Q: The target is peptide-methionine (R)-S-oxide reductase from Actinomycetes.

Target sequence: MTDFNLIADAEWRKRLSPEEYHVLRQGGTEPPGIGKYTNTTTEGVYSCRACGTELFRSTEKFESHCGWPSFFSPADSGKVIERQDTSLGMVRTEVLCANCGSHLGHVFAGEGYDTPTDLRYCINSICLDLDERPLE

Starting minibinder: MKKYELKVKTKKGEIIIRVEIEKKKMPIVELYMPENLLSEKQYEEMKNAMHMLLASGMFKSEEELKEKLKGIVEEFVLEEDEEVEYEFKEIQ

A: All structures and binding changes here are computed, not measured, with each outcome reflecting how a structure prediction model rates the variant's interface.

Q: What does K25N/N48Q do to the binder?

A: Predicted affinity falls sharply. Binder N48, in the first helix, hydrogen-bonds to the backbone of target T29; the longer Q48 loses that bond and rests on target P31. Binder E45 also loses its bond to T29. Loop position 25 only grazes target H65 either way, so Q48 is the likelier cause, though it is not isolated.

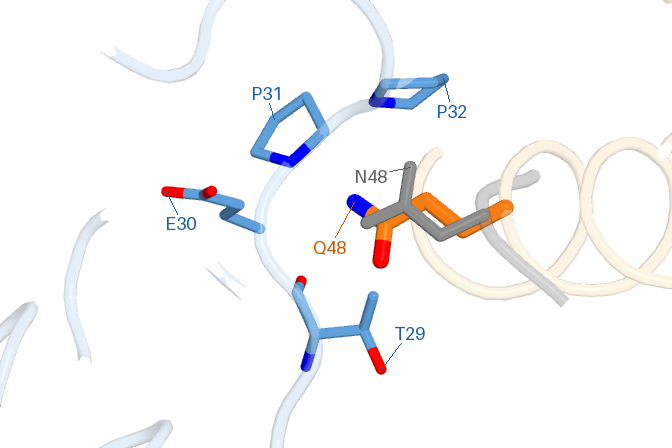
N48Q is shown near target T29 to P32, with the old side chain gray, the new one orange and target residues blue. These views use one predicted model apiece and draw its polar contacts as dashes; a bond that most other predictions lack is treated as absent in the text.

Q: And K24R/E44Q?

A: This variant is predicted to stabilize the complex and becomes the template, the design that later mutations build on. In the binder's loop, K24 hardly reaches target H65, whereas R24 hydrogen-bonds to the backbone of target G112 and lies against Y113. Q44, in the first helix, keeps glutamate's contact with target P31 without the charge. Either mutation could be responsible.

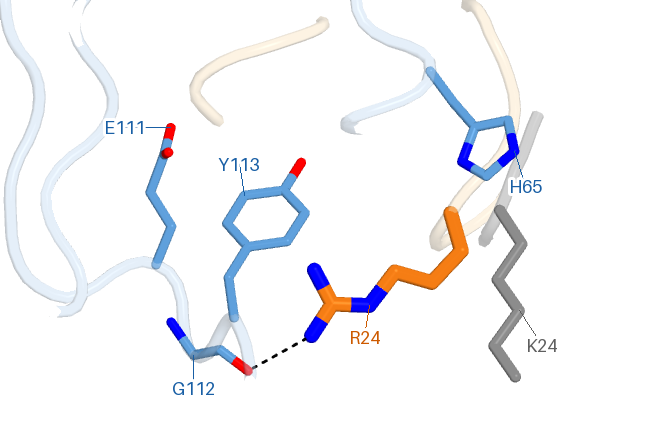
K24R is shown with target H65, E111, G112 and Y113.

Q: What about G71V, in the second helix?

A: Predicted affinity rises, and V71 joins the template. Glycine makes no lasting contact, while valine brushes target L88 and G89, and binder M58 gains a contact with target V91. A small hydrophobic side chain may help seat this target loop.

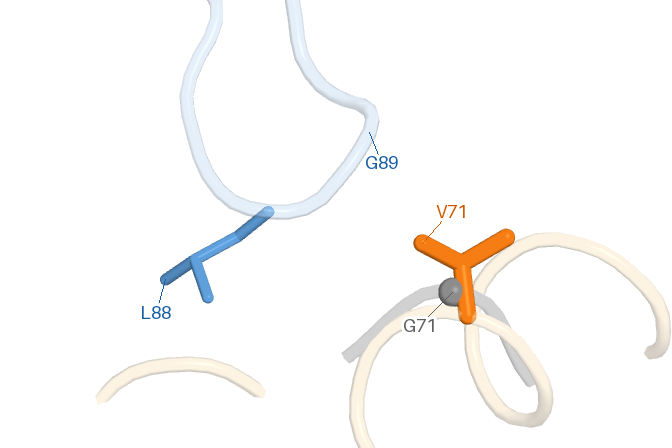
G71V is shown beside target L88 and G89.

Q: How does K41A fare?

A: It is about level by the score, so the template keeps K41. This first-helix lysine leans on target H22, and alanine gives up the contact. Lysine apparently offers little net benefit there.

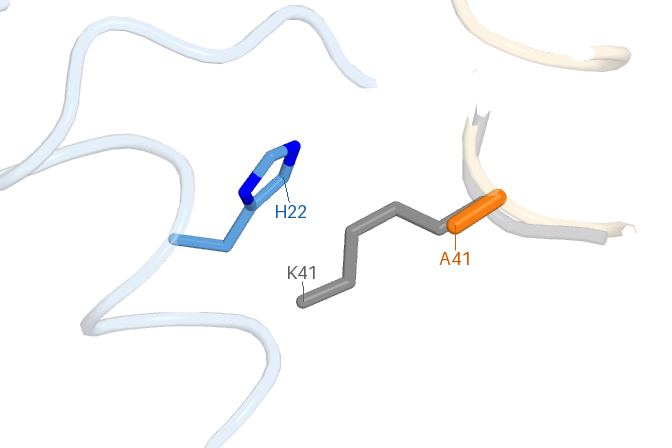
K41A is shown beside target H22.

Q: What happens with K41E/M58K?

A: The pair is predicted to destabilize the complex severely. E41 still touches target H22 and adds a hydrogen bond to it. Binder M58, in a loop, lies against target M90, V91 and R92, but K58 holds none of them. A positive charge beside R92 and a greasy patch is a plausible cause, although E41 may contribute.

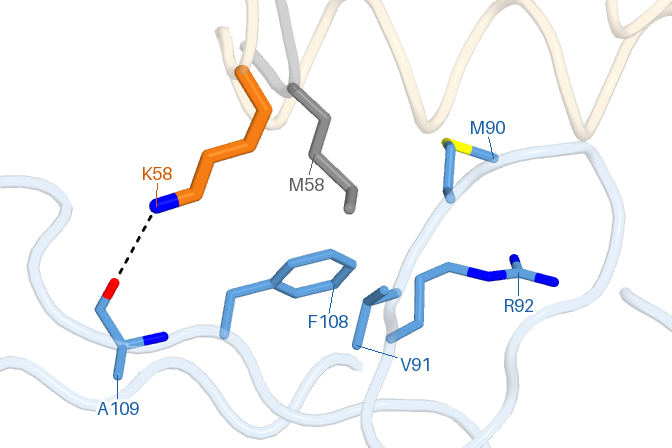
M58K is shown with target M90, V91, R92, F108 and A109.

Q: And N48W/L53V, both in the first helix?

A: The variant is inferior by the score. W48 spreads over target T29 to P32 and W68 but lacks asparagine's hydrogen bond. Position 53 leaves target M90 for R92 and F108. The binder shifts, and its M26 loses a backbone hydrogen bond with target H65. The added surface seems not to repay the lost polar contacts.

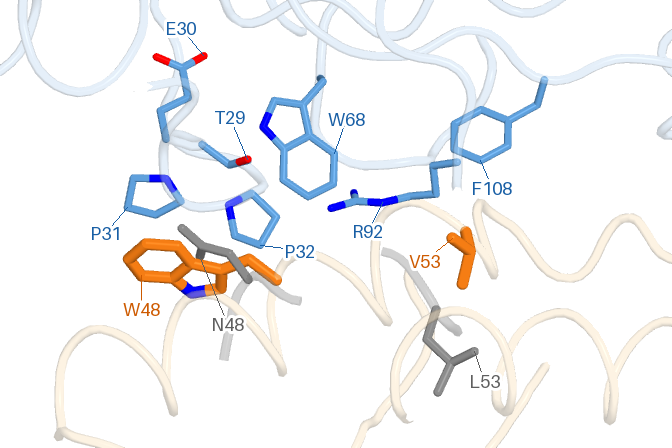
N48W/L53V is shown with target T29 to P32, W68, R92 and F108.

Q: What does P27S/E45G give?

A: Predicted affinity drops steeply, and the model cannot place the binder reliably. In the template, E45 hydrogen-bonds to target H22 and the T29 backbone, while loop residue P27 just skims target H65. Glycine removes that bonding side chain and serine may loosen the loop, but this variant cannot separate the effects.

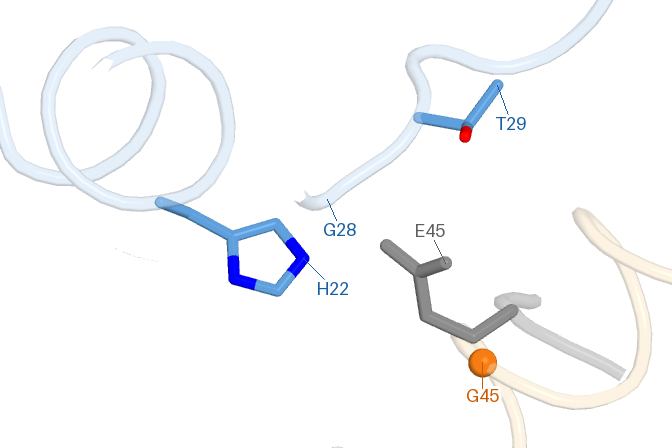
E45G is shown near target H22, G28 and T29, with the variant laid onto the template's pose.

Q: What about E45D?

A: It is predicted to destabilize the complex. Aspartate keeps the hydrogen bond to target H22 but loses the one to T29, along with the G28 contact. The charge is unchanged, which suggests that glutamate's extra methylene is needed to bridge both sites.

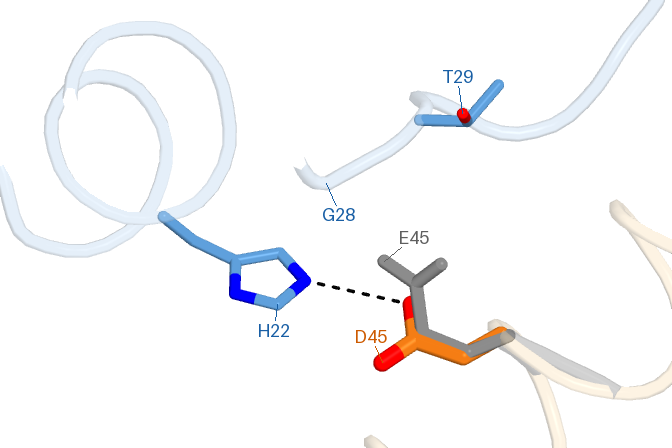
E45D is shown with target H22, G28 and T29.

Q: How does Q44A/E75L do?

A: By the score, it is far inferior. A44 no longer reaches target P31, while second-helix L75 touches target L88 much as glutamate does. Binder A49 gains L88, and binder M58 loses target V91. Uncovering P31 or disturbing the fit around L88 could each explain the loss.

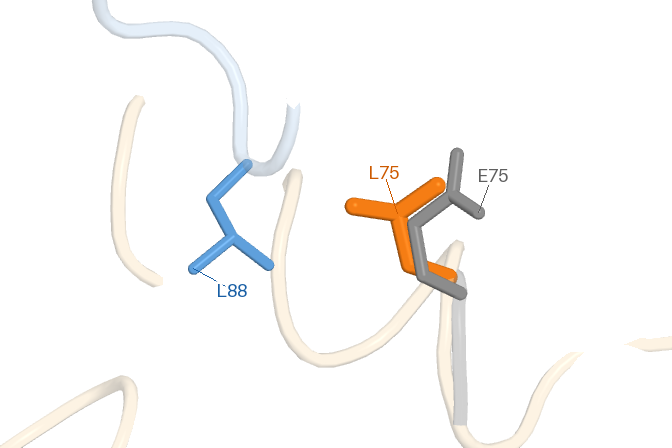
E75L is shown beside target L88.

Q: And P27S alone?

A: Predicted affinity falls sharply, again without a dependable pose, so this mutation suffices to sink the P27S/E45G pair. Proline's faint contact with target H65 does not explain that. Its rigid ring may instead shape the loop so that neighboring binder M26 can bond with the H65 backbone.

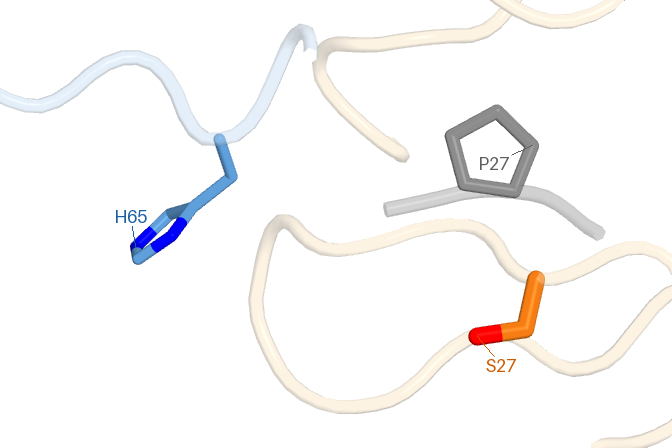
P27S is shown near target H65.

Q: What does M58L do?

A: Predicted affinity is essentially unchanged, and M58 stays. Leucine keeps target M90 and R92 and trades V91 for F108. Another hydrophobic side chain of similar size seems to serve this patch about equally.

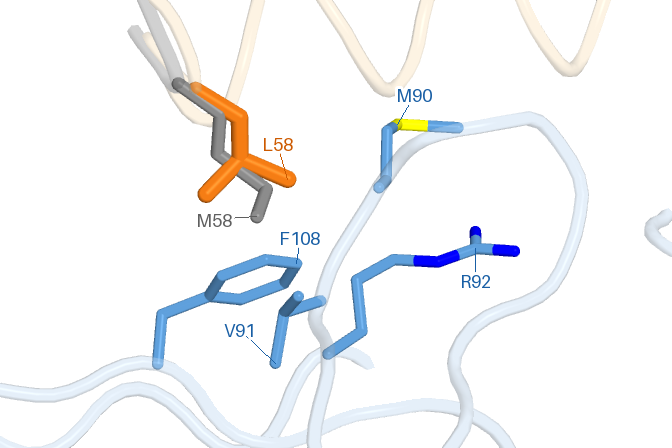
M58L is shown with target M90, V91, R92 and F108.

Q: What about A49I, in the first helix?

A: It is predicted to destabilize the complex greatly. Alanine only skirts target L88 and M90. Isoleucine presses on L88, but binder E45 loses its close packing with target H22. The branched side chain may prop the helix away from its best fit.

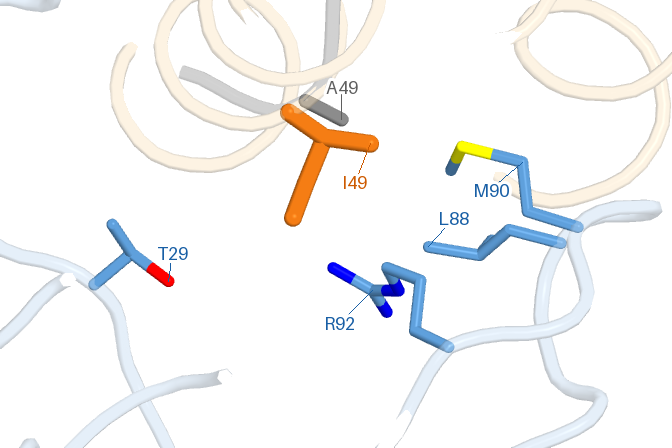
A49I is shown with target T29, L88, M90 and R92.

Q: And S56D?

A: Predicted affinity falls a long way. S56, in the first helix, sits against target F108. Aspartate instead hydrogen-bonds to target H65 and Y113 and pairs its backbone with S64, in a shifted pose that costs binder M26 its backbone bond with H65. A charge is probably unwelcome against F108, and the new bonds do not appear to compensate.

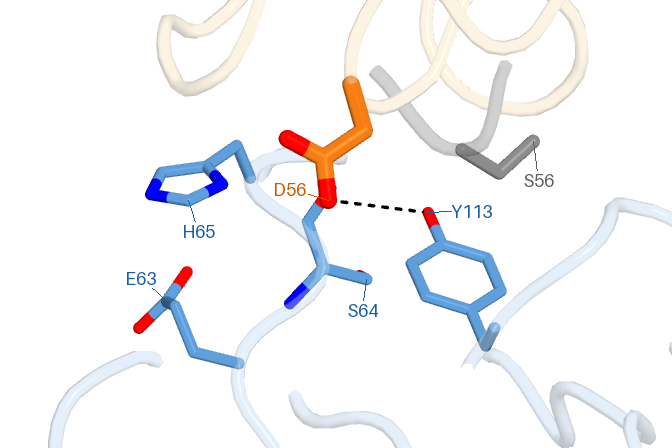
S56D is shown with target E63, S64, H65 and Y113, with the old binder laid onto the new pose.

Q: How does the loop pair R24Y/M26I fare?

A: It is much inferior by the score. Here the template's R24 only grazes target H65, so its reach to G112 is not consistent across predictions. Y24 lies against H65 and bonds to it through the backbone. I26 keeps target G67 but loses G33 and methionine's backbone bond with H65. Branching near the backbone may distort the loop, though tyrosine could share the blame.

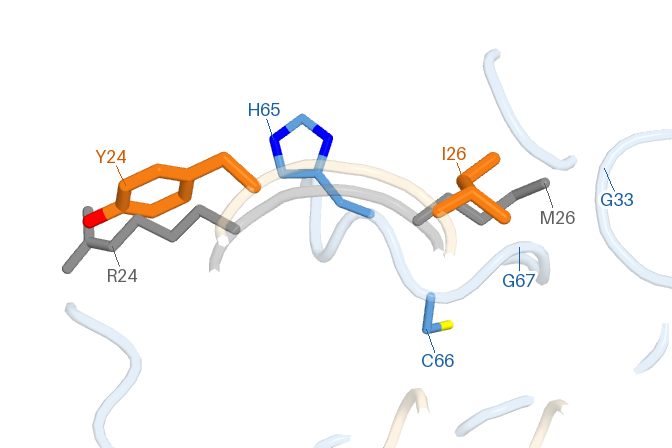
R24Y/M26I is shown with target G33, H65, C66 and G67.

Q: What happens with E45Y?

A: Predicted affinity falls. Tyrosine touches target H22 but makes neither of glutamate's hydrogen bonds, and binder K41, N48 and M52 lose packing against target H22, T29 and R92, respectively. As with aspartate, failing to link H22 and T29 seems costly.

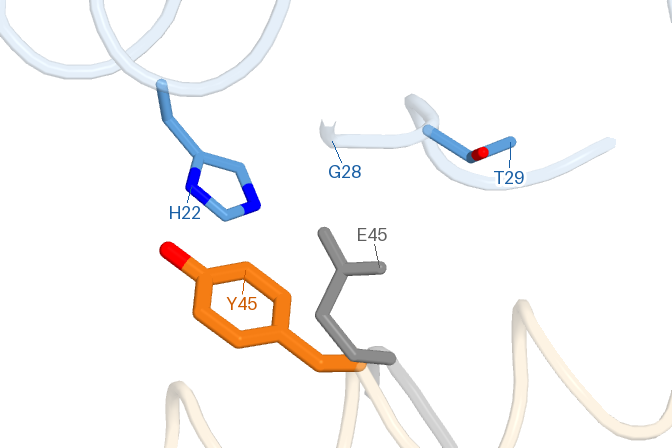
E45Y is shown with target H22, G28 and T29.

Q: And K25R/F76Y?

A: The score barely moves, and the template stands. R25 remains at the fringe of target H65, and second-helix Y76 meets target L88 as phenylalanine does. Both swaps preserve the basic chemistry and the contacts.

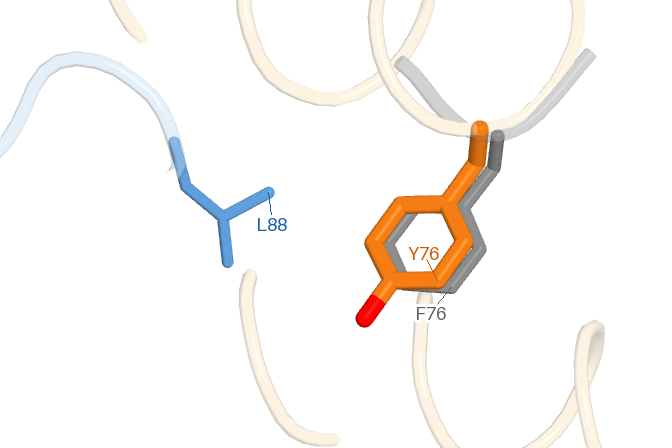
F76Y is shown beside target L88.

Q: What does K41L give?

A: It is predicted to stabilize the complex, and L41 enters the template. Leucine rests on target H22 just as lysine does, so the difference is probably chemical. It can cover the histidine ring, which alanine cannot, without bringing a charge alongside.

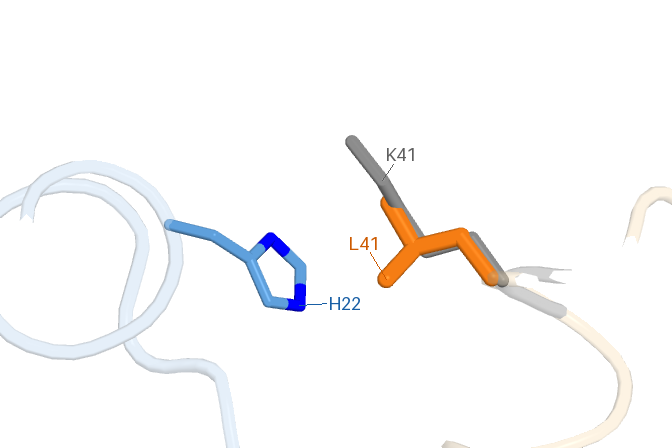
K41L is shown beside target H22.

Q: What about S56D on this template?

A: Predicted affinity again drops sharply. D56 leaves target F108 for S64, H65 and Y113, the pose shifts, and binder M26 loses target G33, G67 and its H65 bond. L41 does not rescue the mutation.

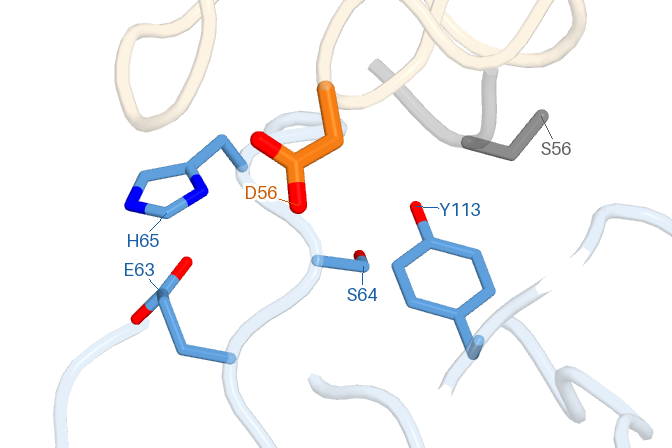
S56D is shown with target E63, S64, H65 and Y113, with the old binder laid onto the new pose.

Q: And M58L on this template?

A: It is roughly equal by the score, so methionine is retained. Leucine holds target M90 and R92 while giving up V91 and F108, which suggests those last contacts matter little at this position.

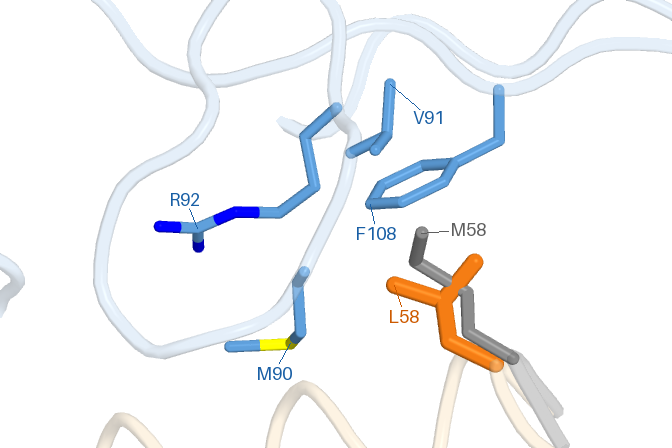
M58L is shown with target M90, V91, R92 and F108.

Q: Which design is best overall?

A: The one carrying K24R/K41L/E44Q/G71V. It is far superior to the start by the score, and its interface is predicted with confidence.

Final minibinder: MKKYELKVKTKKGEIIIRVEIEKRKMPIVELYMPENLLSELQYQEMKNAMHMLLASGMFKSEEELKEKLKVIVEEFVLEEDEEVEYEFKEIQ

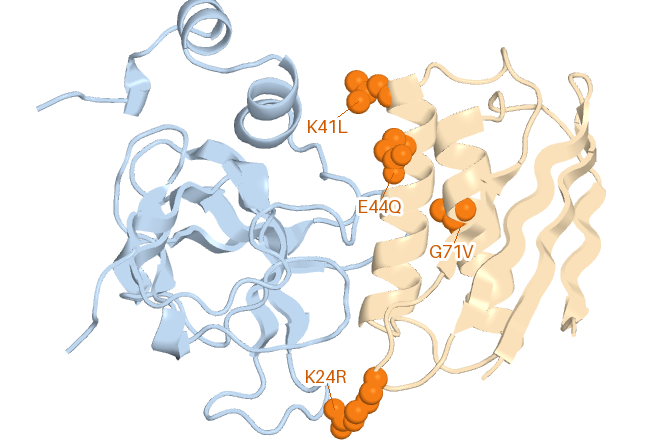
The final complex is shown with the target pale blue, the binder pale orange and the side chains that differ from the start as orange spheres.

Q: What does this target want from a binder?

A: The predictions favor a first helix with precisely sized polar side chains: E45 bridging target H22 and the T29 backbone, and N48 also bonding to T29. Nearby, they favor hydrophobic L41 on target H22 and keep Q44 on target P31. Binder H51 and M52 meet target W68, though neither is varied here.

They also favor a loop with P27 and with M26 bonded to the target H65 backbone, small residues at binder positions 49 and 56, and methionine or leucine at 58 against target M90 and R92. On the second helix, V71, E75 and an aromatic residue at 76 sit against target L88.

They argue against shortening or enlarging E45, adding bulk at 49, placing aspartate at 56 and replacing P27 with serine. Larger residues at 48 and lysine at 58 also look unfavorable, though only in paired mutations. New contacts bring no predicted gain in the variants where they displace the binder from its backbone hydrogen bonds.